The target is a DUF2125 domain-containing protein from Alphaproteobacteria.

Target sequence: MTETKTGSIRGLILPLGFGALVFGGYVTYWNLIAQRLQAELSRALPQTEPGKIEINGFPYRVEVRLADFAATSANGFGFAASSLVMAASPFNLNLWALEGALKPRLTLPGGPQRPLTAGDLKASLRLKEGQLARLSITFNRLEAGPANAADTSGWQTGVGAFHLVADPKDITRLALALDVRDLILAGTPEGPAAILGPKIHHVRLTGPISQGQTLLRSARDWSAAGGAFTIMAGELAWGPLSFSKGQGSLKVSADGYWQGSIRGEGALKPEGVAVAGLSAPLDIALENGQARVLGLTAARLPKAFD

Starting binder sequence: SKKREEYEEKQAEIRLKYLKKVFKILKSDLSKEEKVKKLEKLMPEFEKELKELGNNEKYKYVKEE

The predicted pose of the binder on its target:
Amino acid sequence: MTETKTGSIRGLILPLGFGALVFGGYVTYWNLIAQRLQAELSRALPQTEPGKIEINGFPYRVEVRLADFAATSANGFGFAASSLVMAASPFNLNLWALEGALKPRLTLPGGPQRPLTAGDLKASLRLKEGQLARLSITFNRLEAGPANAADTSGWQTGVGAFHLVADPKDITRLALALDVRDLILAGTPEGPAAILGPKIHHVRLTGPISQGQTLLRSARDWSAAGGAFTIMAGELAWGPLSFSKGQGSLKVSADGYWQGSIRGEGALKPEGVAVAGLSAPLDIALENGQARVLGLTAARLPKAFD
Amino acid sequence: SKKREEYEEKQAEIRLKYLKKVFKILKSDLSKEEKVKKLEKLMPEFEKELKELGNNEKYKYVKEE
Repeated sequence: MTETKTGSIRGLILPLGFGALVFGGYVTYWNLIAQRLQAELSRALPQTEPGKIEINGFPYRVEVRLADFAATSANGFGFAASSLVMAASPFNLNLWALEGALKPRLTLPGGPQRPLTAGDLKASLRLKEGQLARLSITFNRLEAGPANAADTSGWQTGVGAFHLVADPKDITRLALALDVRDLILAGTPEGPAAILGPKIHHVRLTGPISQGQTLLRSARDWSAAGGAFTIMAGELAWGPLSFSKGQGSLKVSADGYWQGSIRGEGALKPEGVAVAGLSAPLDIALENGQARVLGLTAARLPKAFD
Repeated sequence: SKKREEYEEKQAEIRLKYLKKVFKILKSDLSKEEKVKKLEKLMPEFEKELKELGNNEKYKYVKEE
């Protein structure tokens, strides 16, 4: 009799049928994610043609490839690449990792667009409810080359890290951590580089930024919102200068100037001279577009906004 | 102690004075060789002022507190 085979057939059909429904549901889910991402990216990147937004990575990744990517902020920061690839899990669209960038270019406020090359560049972005929860960037080497054939300036670094982390209890408050080593400035030395030389051996800054989500959008709005950067630990080693245990508070005036002060331990050790014990508490004051130390203008600072 | 705080304040004044002098030399238009020469001349003066402060009768015993 064939009765025993009926139970065997149901034993196979139910698992296979369930698998097909789960697979079909998942294919639908993944494609809905991809369609929504493409629509959102097209709206957010009006300078990027829809055909230059490519979403791949089925079945276990959502991979966004942007051709001819360019983005600028109201603060004057810009980033561009001929190809930019970011990836996330379809089960966690709040965590994105940089997978690659082809011919990346960086613009700093007041400066030209420069080509970037990097060693071991890693970047990740975590969002929470549409706001920044964490931005992390690390590298073993970063280099910003000449902006054009006539440009002799630029810069390069060794190992570096940059982190912005939202306070879990207050997402508007972003903790900054910056640590960069062996920053070398190319070209004719100007401002402090003419005094201290072209090599910054170490820069370290840590501390919270109040109203930090507003700062990411606009320094003008950040100033109007009463935002401040509290420096909990600041270090600078620049040629003969060392500055450590830096603490202070910085903000931006209504007309766009950085203002505040940073207090720490300063020392000068000129090259070619045997010097010990030449150190003292220093106060670095920022006002009216200048950084002042020891009653002297040490640097001129660009406005945070015009 | 009041004497120790006063000693430390006067030492800091001397250190700040010489930091400012070093910074002015570094900022000047002089050649590297001329800057080194001036700095080498300046450093014994700094060390002398620190030594004279440490040997001052008013502060002679403060370091032991």

All structures and binding effects described here come from computation rather than measurement.

## L26→Y

Rank L26→Y against the starting binder: which is predicted to bind more strongly? The starting binder, which remains the running best. L26, in the binder's first helix, packs against P270 in a target loop. With tyrosine there, the variant cannot be placed reliably on the target, perhaps because the larger ring lacks room in this pose.

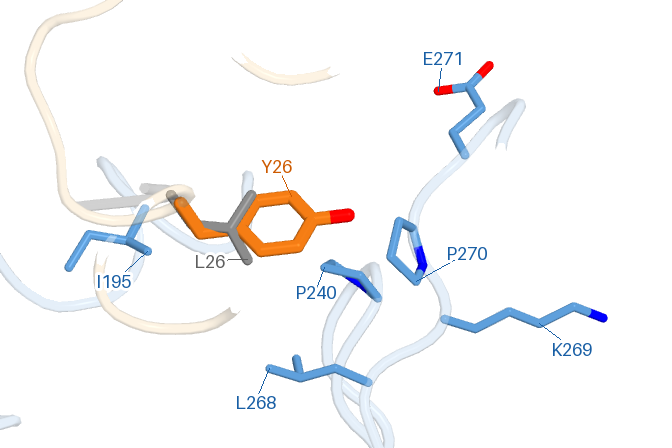
L26→Y near target I195, P240, L268 and P270, with the old side chain gray, the new one orange and target residues blue. The close-ups each come from a single predicted structure, whose polar contacts are dashed; some don't hold up in repeat predictions, and the text doesn't count them.

## R15→F

Does R15→F reduce the binder's predicted hold on the target? No, the modelled hold becomes far firmer, and this variant becomes the running best. In the first helix, R15 hydrogen-bonds to the backbone of target G277 and rests against S279. Phenylalanine gives up that bond but lies across target G266, A267, L268, S279, A280 and L282. This strand surface is largely nonpolar and rich in small side chains, so it probably suits a flat ring better than a charged group.

The pose also shifts. Binder E8 and Q11 gain contact with target P281, and binder E13 with target L294. Binder L16 leaves target A280, while binder L19 leaves target L278 and S279.

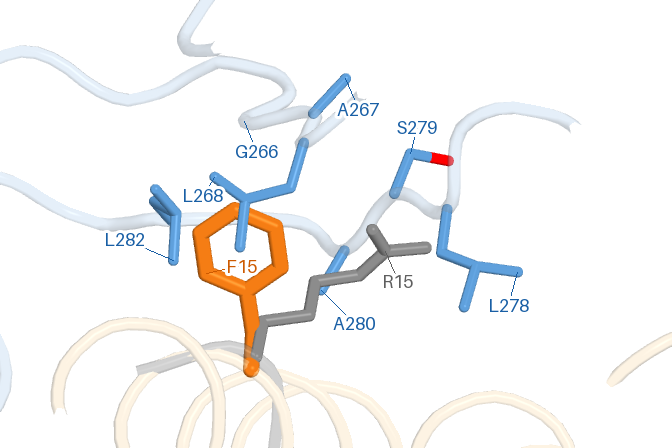
R15→F among target G266, A267, L268, S279, A280 and L282, with the old binder laid onto the new pose.

## F23→K

Would F23→K make a stronger or a weaker candidate for binding? Weaker, the prediction suggests, so F23 stays. This first-helix ring packs against I195 and L196 on a target helix. Lysine instead hydrogen-bonds to the backbone of target A194, which apparently does not repay the lost hydrophobic packing.

The binder moves as well. Although its F15 gains target L294, its E8, Q11 and E13 lose their contacts with target P281 and L294. Like charges also draw close: binder R4 to target R263, and binder E8 to target D283.

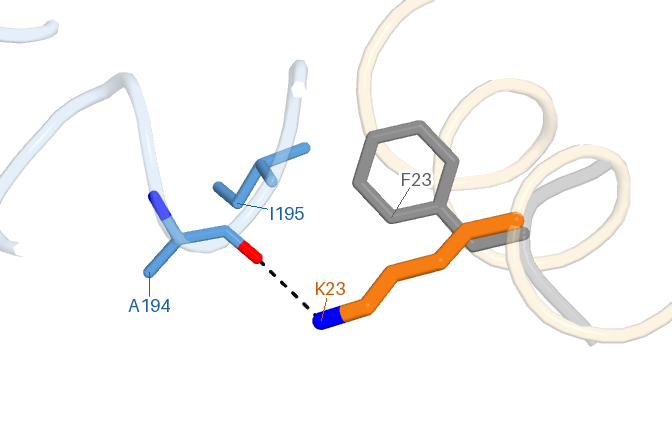
F23→K beside target A194 and I195, with the old binder laid onto the new pose.

## E40→F and L50→H

Is E40→F together with L50→H a favourable change for binding? No, it is predicted to be highly unfavourable, and neither substitution is kept. Both sit in the binder's second helix, where E40 packs against target V273 and L50 grazes target L278 and S279. The variant has no dependable pose. Phenylalanine might crowd the target loop, or histidine might be too polar beside L278, but their effects cannot be separated.

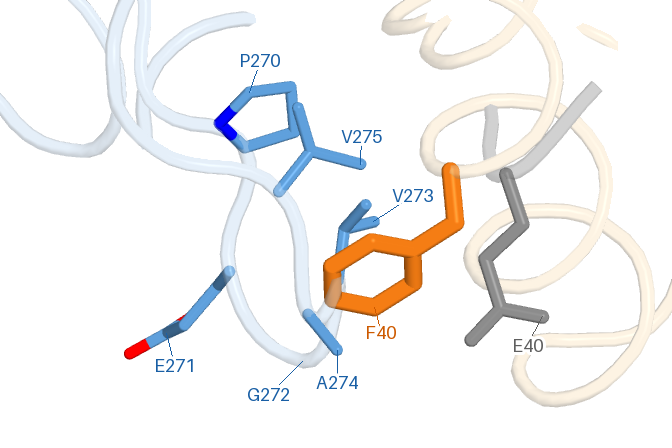
E40→F by the target loop from P270 to V275, with the variant laid onto the earlier design's pose.

## E40→D

Rate E40→D: does it help, hurt or leave binding unchanged? It is predicted to help, and joins F15 in the running best. Aspartate keeps glutamate's contact with target V273 and adds a hydrogen bond to the backbone of target A274. The charge is the same, so the likely advantage is geometric: the shorter side chain puts its carboxylate where the loop can donate a hydrogen bond.

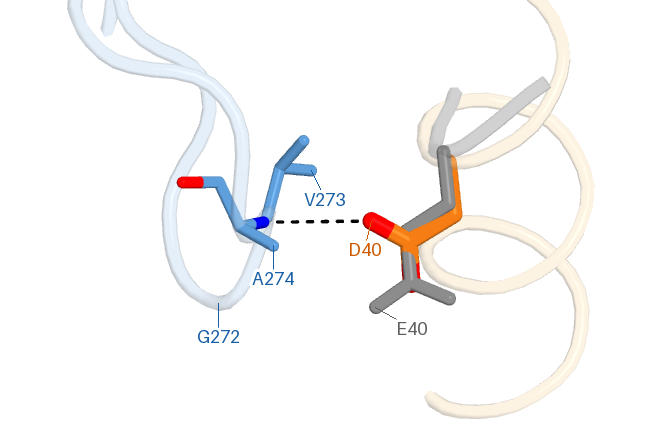
E40→D beside target G272, V273 and A274.

## Q11→E and V36→Y

Do Q11→E and V36→Y together give better affinity than the running best has? No, the predicted affinity is far poorer, and both are dropped. Binder Q11, in the first helix, rests on target P281, while binder V36, in the second, only brushes target E271 and G272. No reliable pose emerges for the variant. The culprit could be the new charge beside proline, the bulky ring beside the loop, or both.

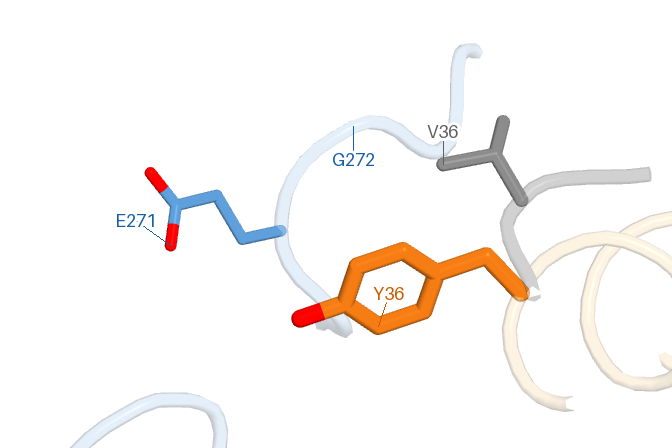
V36→Y next to target E271 and G272.

## L16→Q

Rank L16→Q against the running best: which should bind more strongly? The running best, by a wide predicted margin, so leucine stays. From the first helix, L16 packs against target V293 and L294. Glutamine is similar in size, yet leaves the binder's placement uncertain. Its polar amide is probably a poor partner for these hydrocarbon side chains.

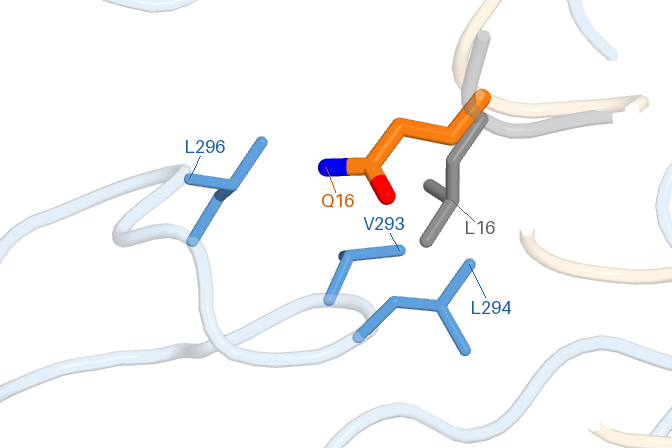
L16→Q near target V293, L294 and L296.

## L26→Y in the current binder

Does L26→Y reduce the hold of the binder that now carries F15 and D40? No, the predicted hold is about the same, and the running best keeps leucine. L26 now packs against target I195 rather than P270. Tyrosine preserves that contact and also reaches target P240, while binder F15 picks up target L241. The changed pose may explain why a ring that hurt earlier is now tolerated, but the added contacts bring no clear gain.

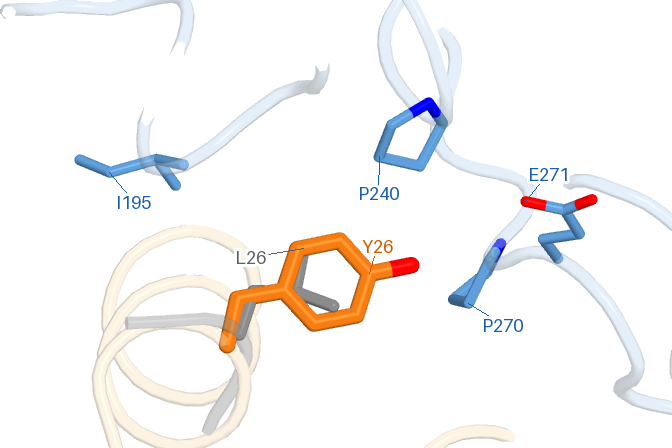
L26→Y among target I195, P240, P270 and E271.

## Q11→D and A12→G

Would Q11→D with A12→G make a stronger or a weaker candidate? Much weaker, according to the prediction, so neither is carried forward. In the binder's first helix, Q11 contacts target P281 and A12 contacts target L294. The variant finds no convincing pose. Aspartate shortens the side chain and adds charge, while glycine removes a packing methyl group and tends to destabilize helices. Either could be responsible.

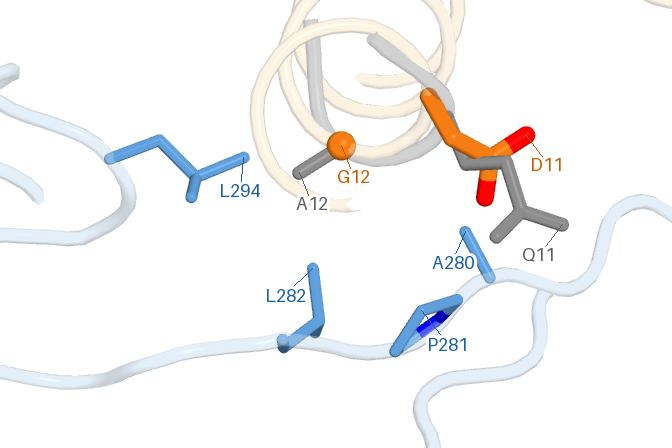
Q11→D and A12→G near target A280, P281, L282 and L294.

## E13→D

Is E13→D a favourable change for binding? No, it is computed to be strongly unfavourable and is discarded. Binder E13, in the first helix, packs against target L294, presumably through the hydrocarbon part of its side chain. With aspartate, the pose becomes unreliable. Losing a methylene may shorten the reach and bring the charge too near the leucine, and aspartate is also a poorer helix former.

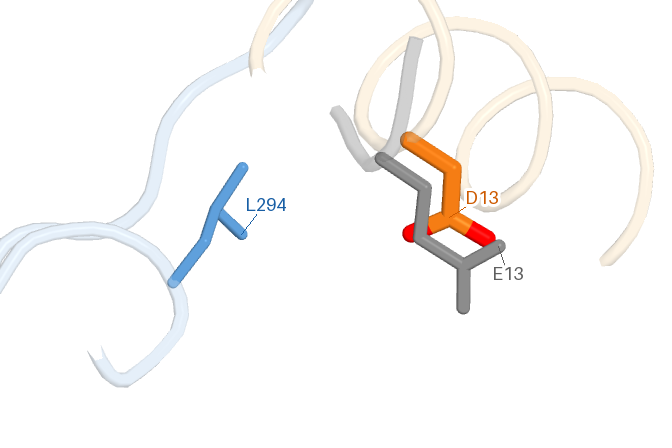
E13→D beside target L294.

## L39→I

Rate L39→I: helpful, harmful or neutral? Very harmful in the prediction, so the running best retains L39. This second-helix leucine fits against target P270 and V273, whereas the isoleucine variant has no trustworthy pose. The two residues have the same size and similar hydrophobicity, which points to shape. Isoleucine branches nearer the backbone and may fit the loop, or its own helix, less well.

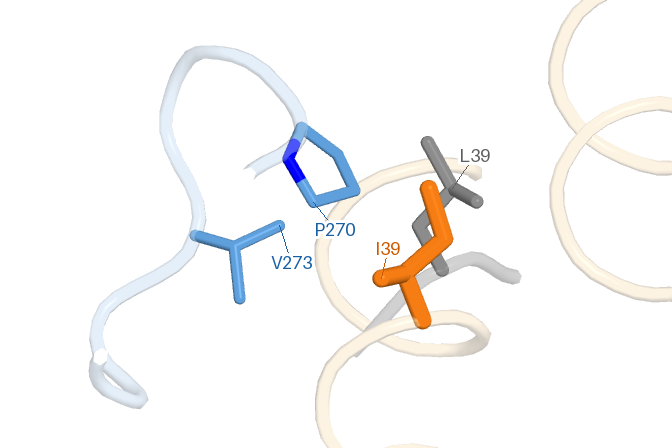
L39→I against target P270 and V273.

## K20→V

Does K20→V give better affinity than the running best has? No, the predicted affinity is about equal, and lysine is retained. K20, in the binder's first helix, only skims target L296, and the shorter valine makes no consistent contact with the target. The position seems too peripheral for this substitution to matter.

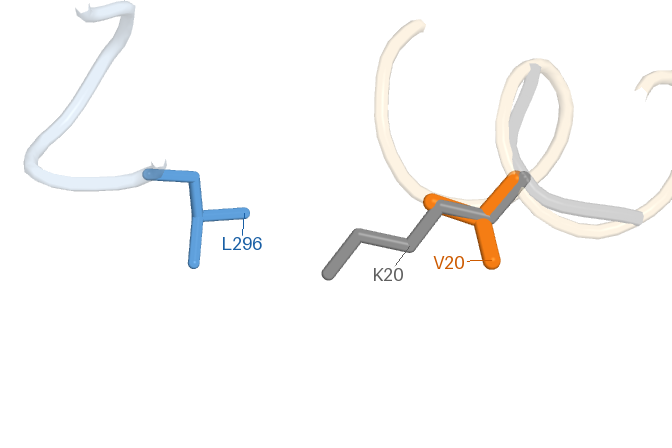
K20→V near target L296.

## E13→L and P44→Q

Rank E13→L with P44→Q against the running best: which binds more strongly? The variant is predicted to, and it becomes the running best. Binder L13 packs against target L294 as glutamate did, but with a wholly nonpolar side chain. In the second helix, Q44 only grazes target V275, where proline had packed. Elsewhere, binder M43 gains target L268 and binder L16 loses target L294.

Leucine may be a better partner for L294, and removing proline may steady the helix. Because the substitutions come together, neither can be given the credit.

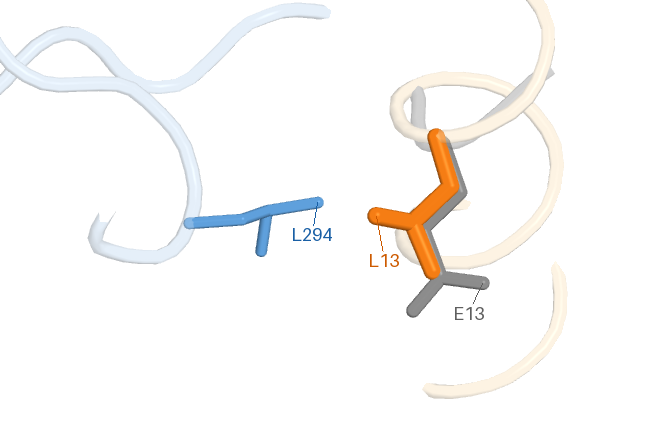
E13→L beside target L294.

## F15→M

Does F15→M reduce the binder's hold on the target? Yes, the predicted hold drops sharply, and F15 stays. The first-helix ring covers target G266, A267, L268, S279, A280 and L282, but with methionine the binder cannot be positioned with any certainty. Since arginine also does far worse here, the patch probably needs a broad, rigid face, which a flexible chain cannot supply even when it is hydrophobic.

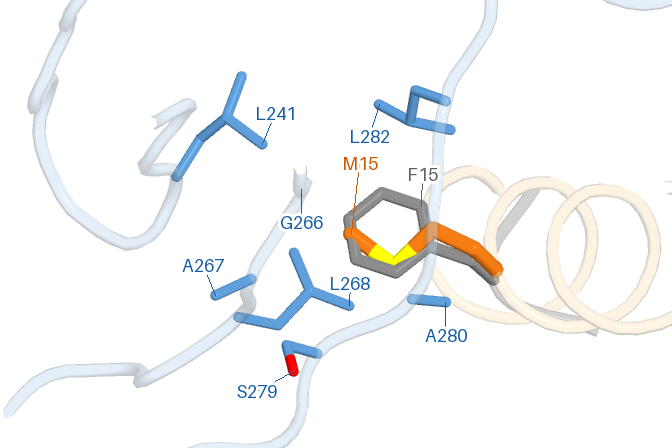
F15→M over target L241, G266, A267, L268, S279, A280 and L282.

## What the target wants from a binder

The best design overall carries E13→L, R15→F, E40→D and P44→Q. It is predicted to bind far better than the starting binder, and its interface is modelled with confidence.

Final binder sequence: SKKREEYEEKQALIFLKYLKKVFKILKSDLSKEEKVKKLDKLMQEFEKELKELGNNEKYKYVKEE

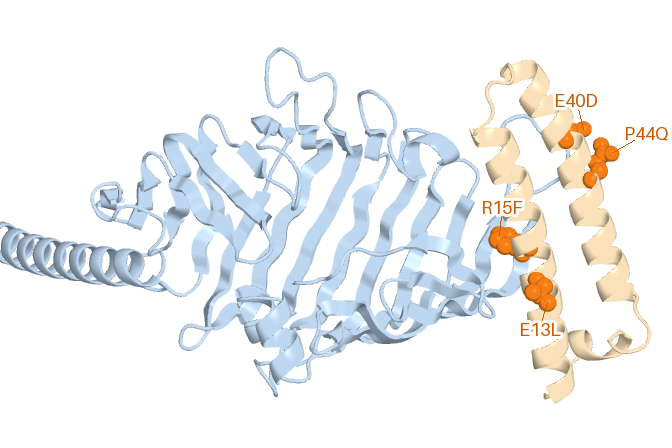
The final complex, with the target pale blue, the binder pale orange and side chains that differ from the start as orange spheres.

The predictions favor a mostly hydrophobic interface anchored by phenylalanine at binder position 15, lying on the target strands around L268 and A280. Along the same helix, they favor leucine at 16 against target V293 and phenylalanine at 23 against target I195 and L196. Leucine at 13 appears to suit target L294, though it is tested only alongside Q44.

In the binder's second helix, the predictions favor leucine at 39 against target P270, and aspartate at 40 to hydrogen-bond with the backbone of target A274. Binder M43, F46, E47 and L50 pack around target L278, and binder E8 forms a salt bridge with target R263, but none is tested on its own. Binder position 20 tolerates valine, and 26 tolerates tyrosine in the later pose, without predicted benefit.

The predictions argue against flexible chains at binder position 15, polar replacements at 16 or 23, aspartate at 13 and isoleucine at 39. They also disfavor the pairs E40→F with L50→H, Q11→E with V36→Y, and Q11→D with A12→G, without showing which member of each does the harm.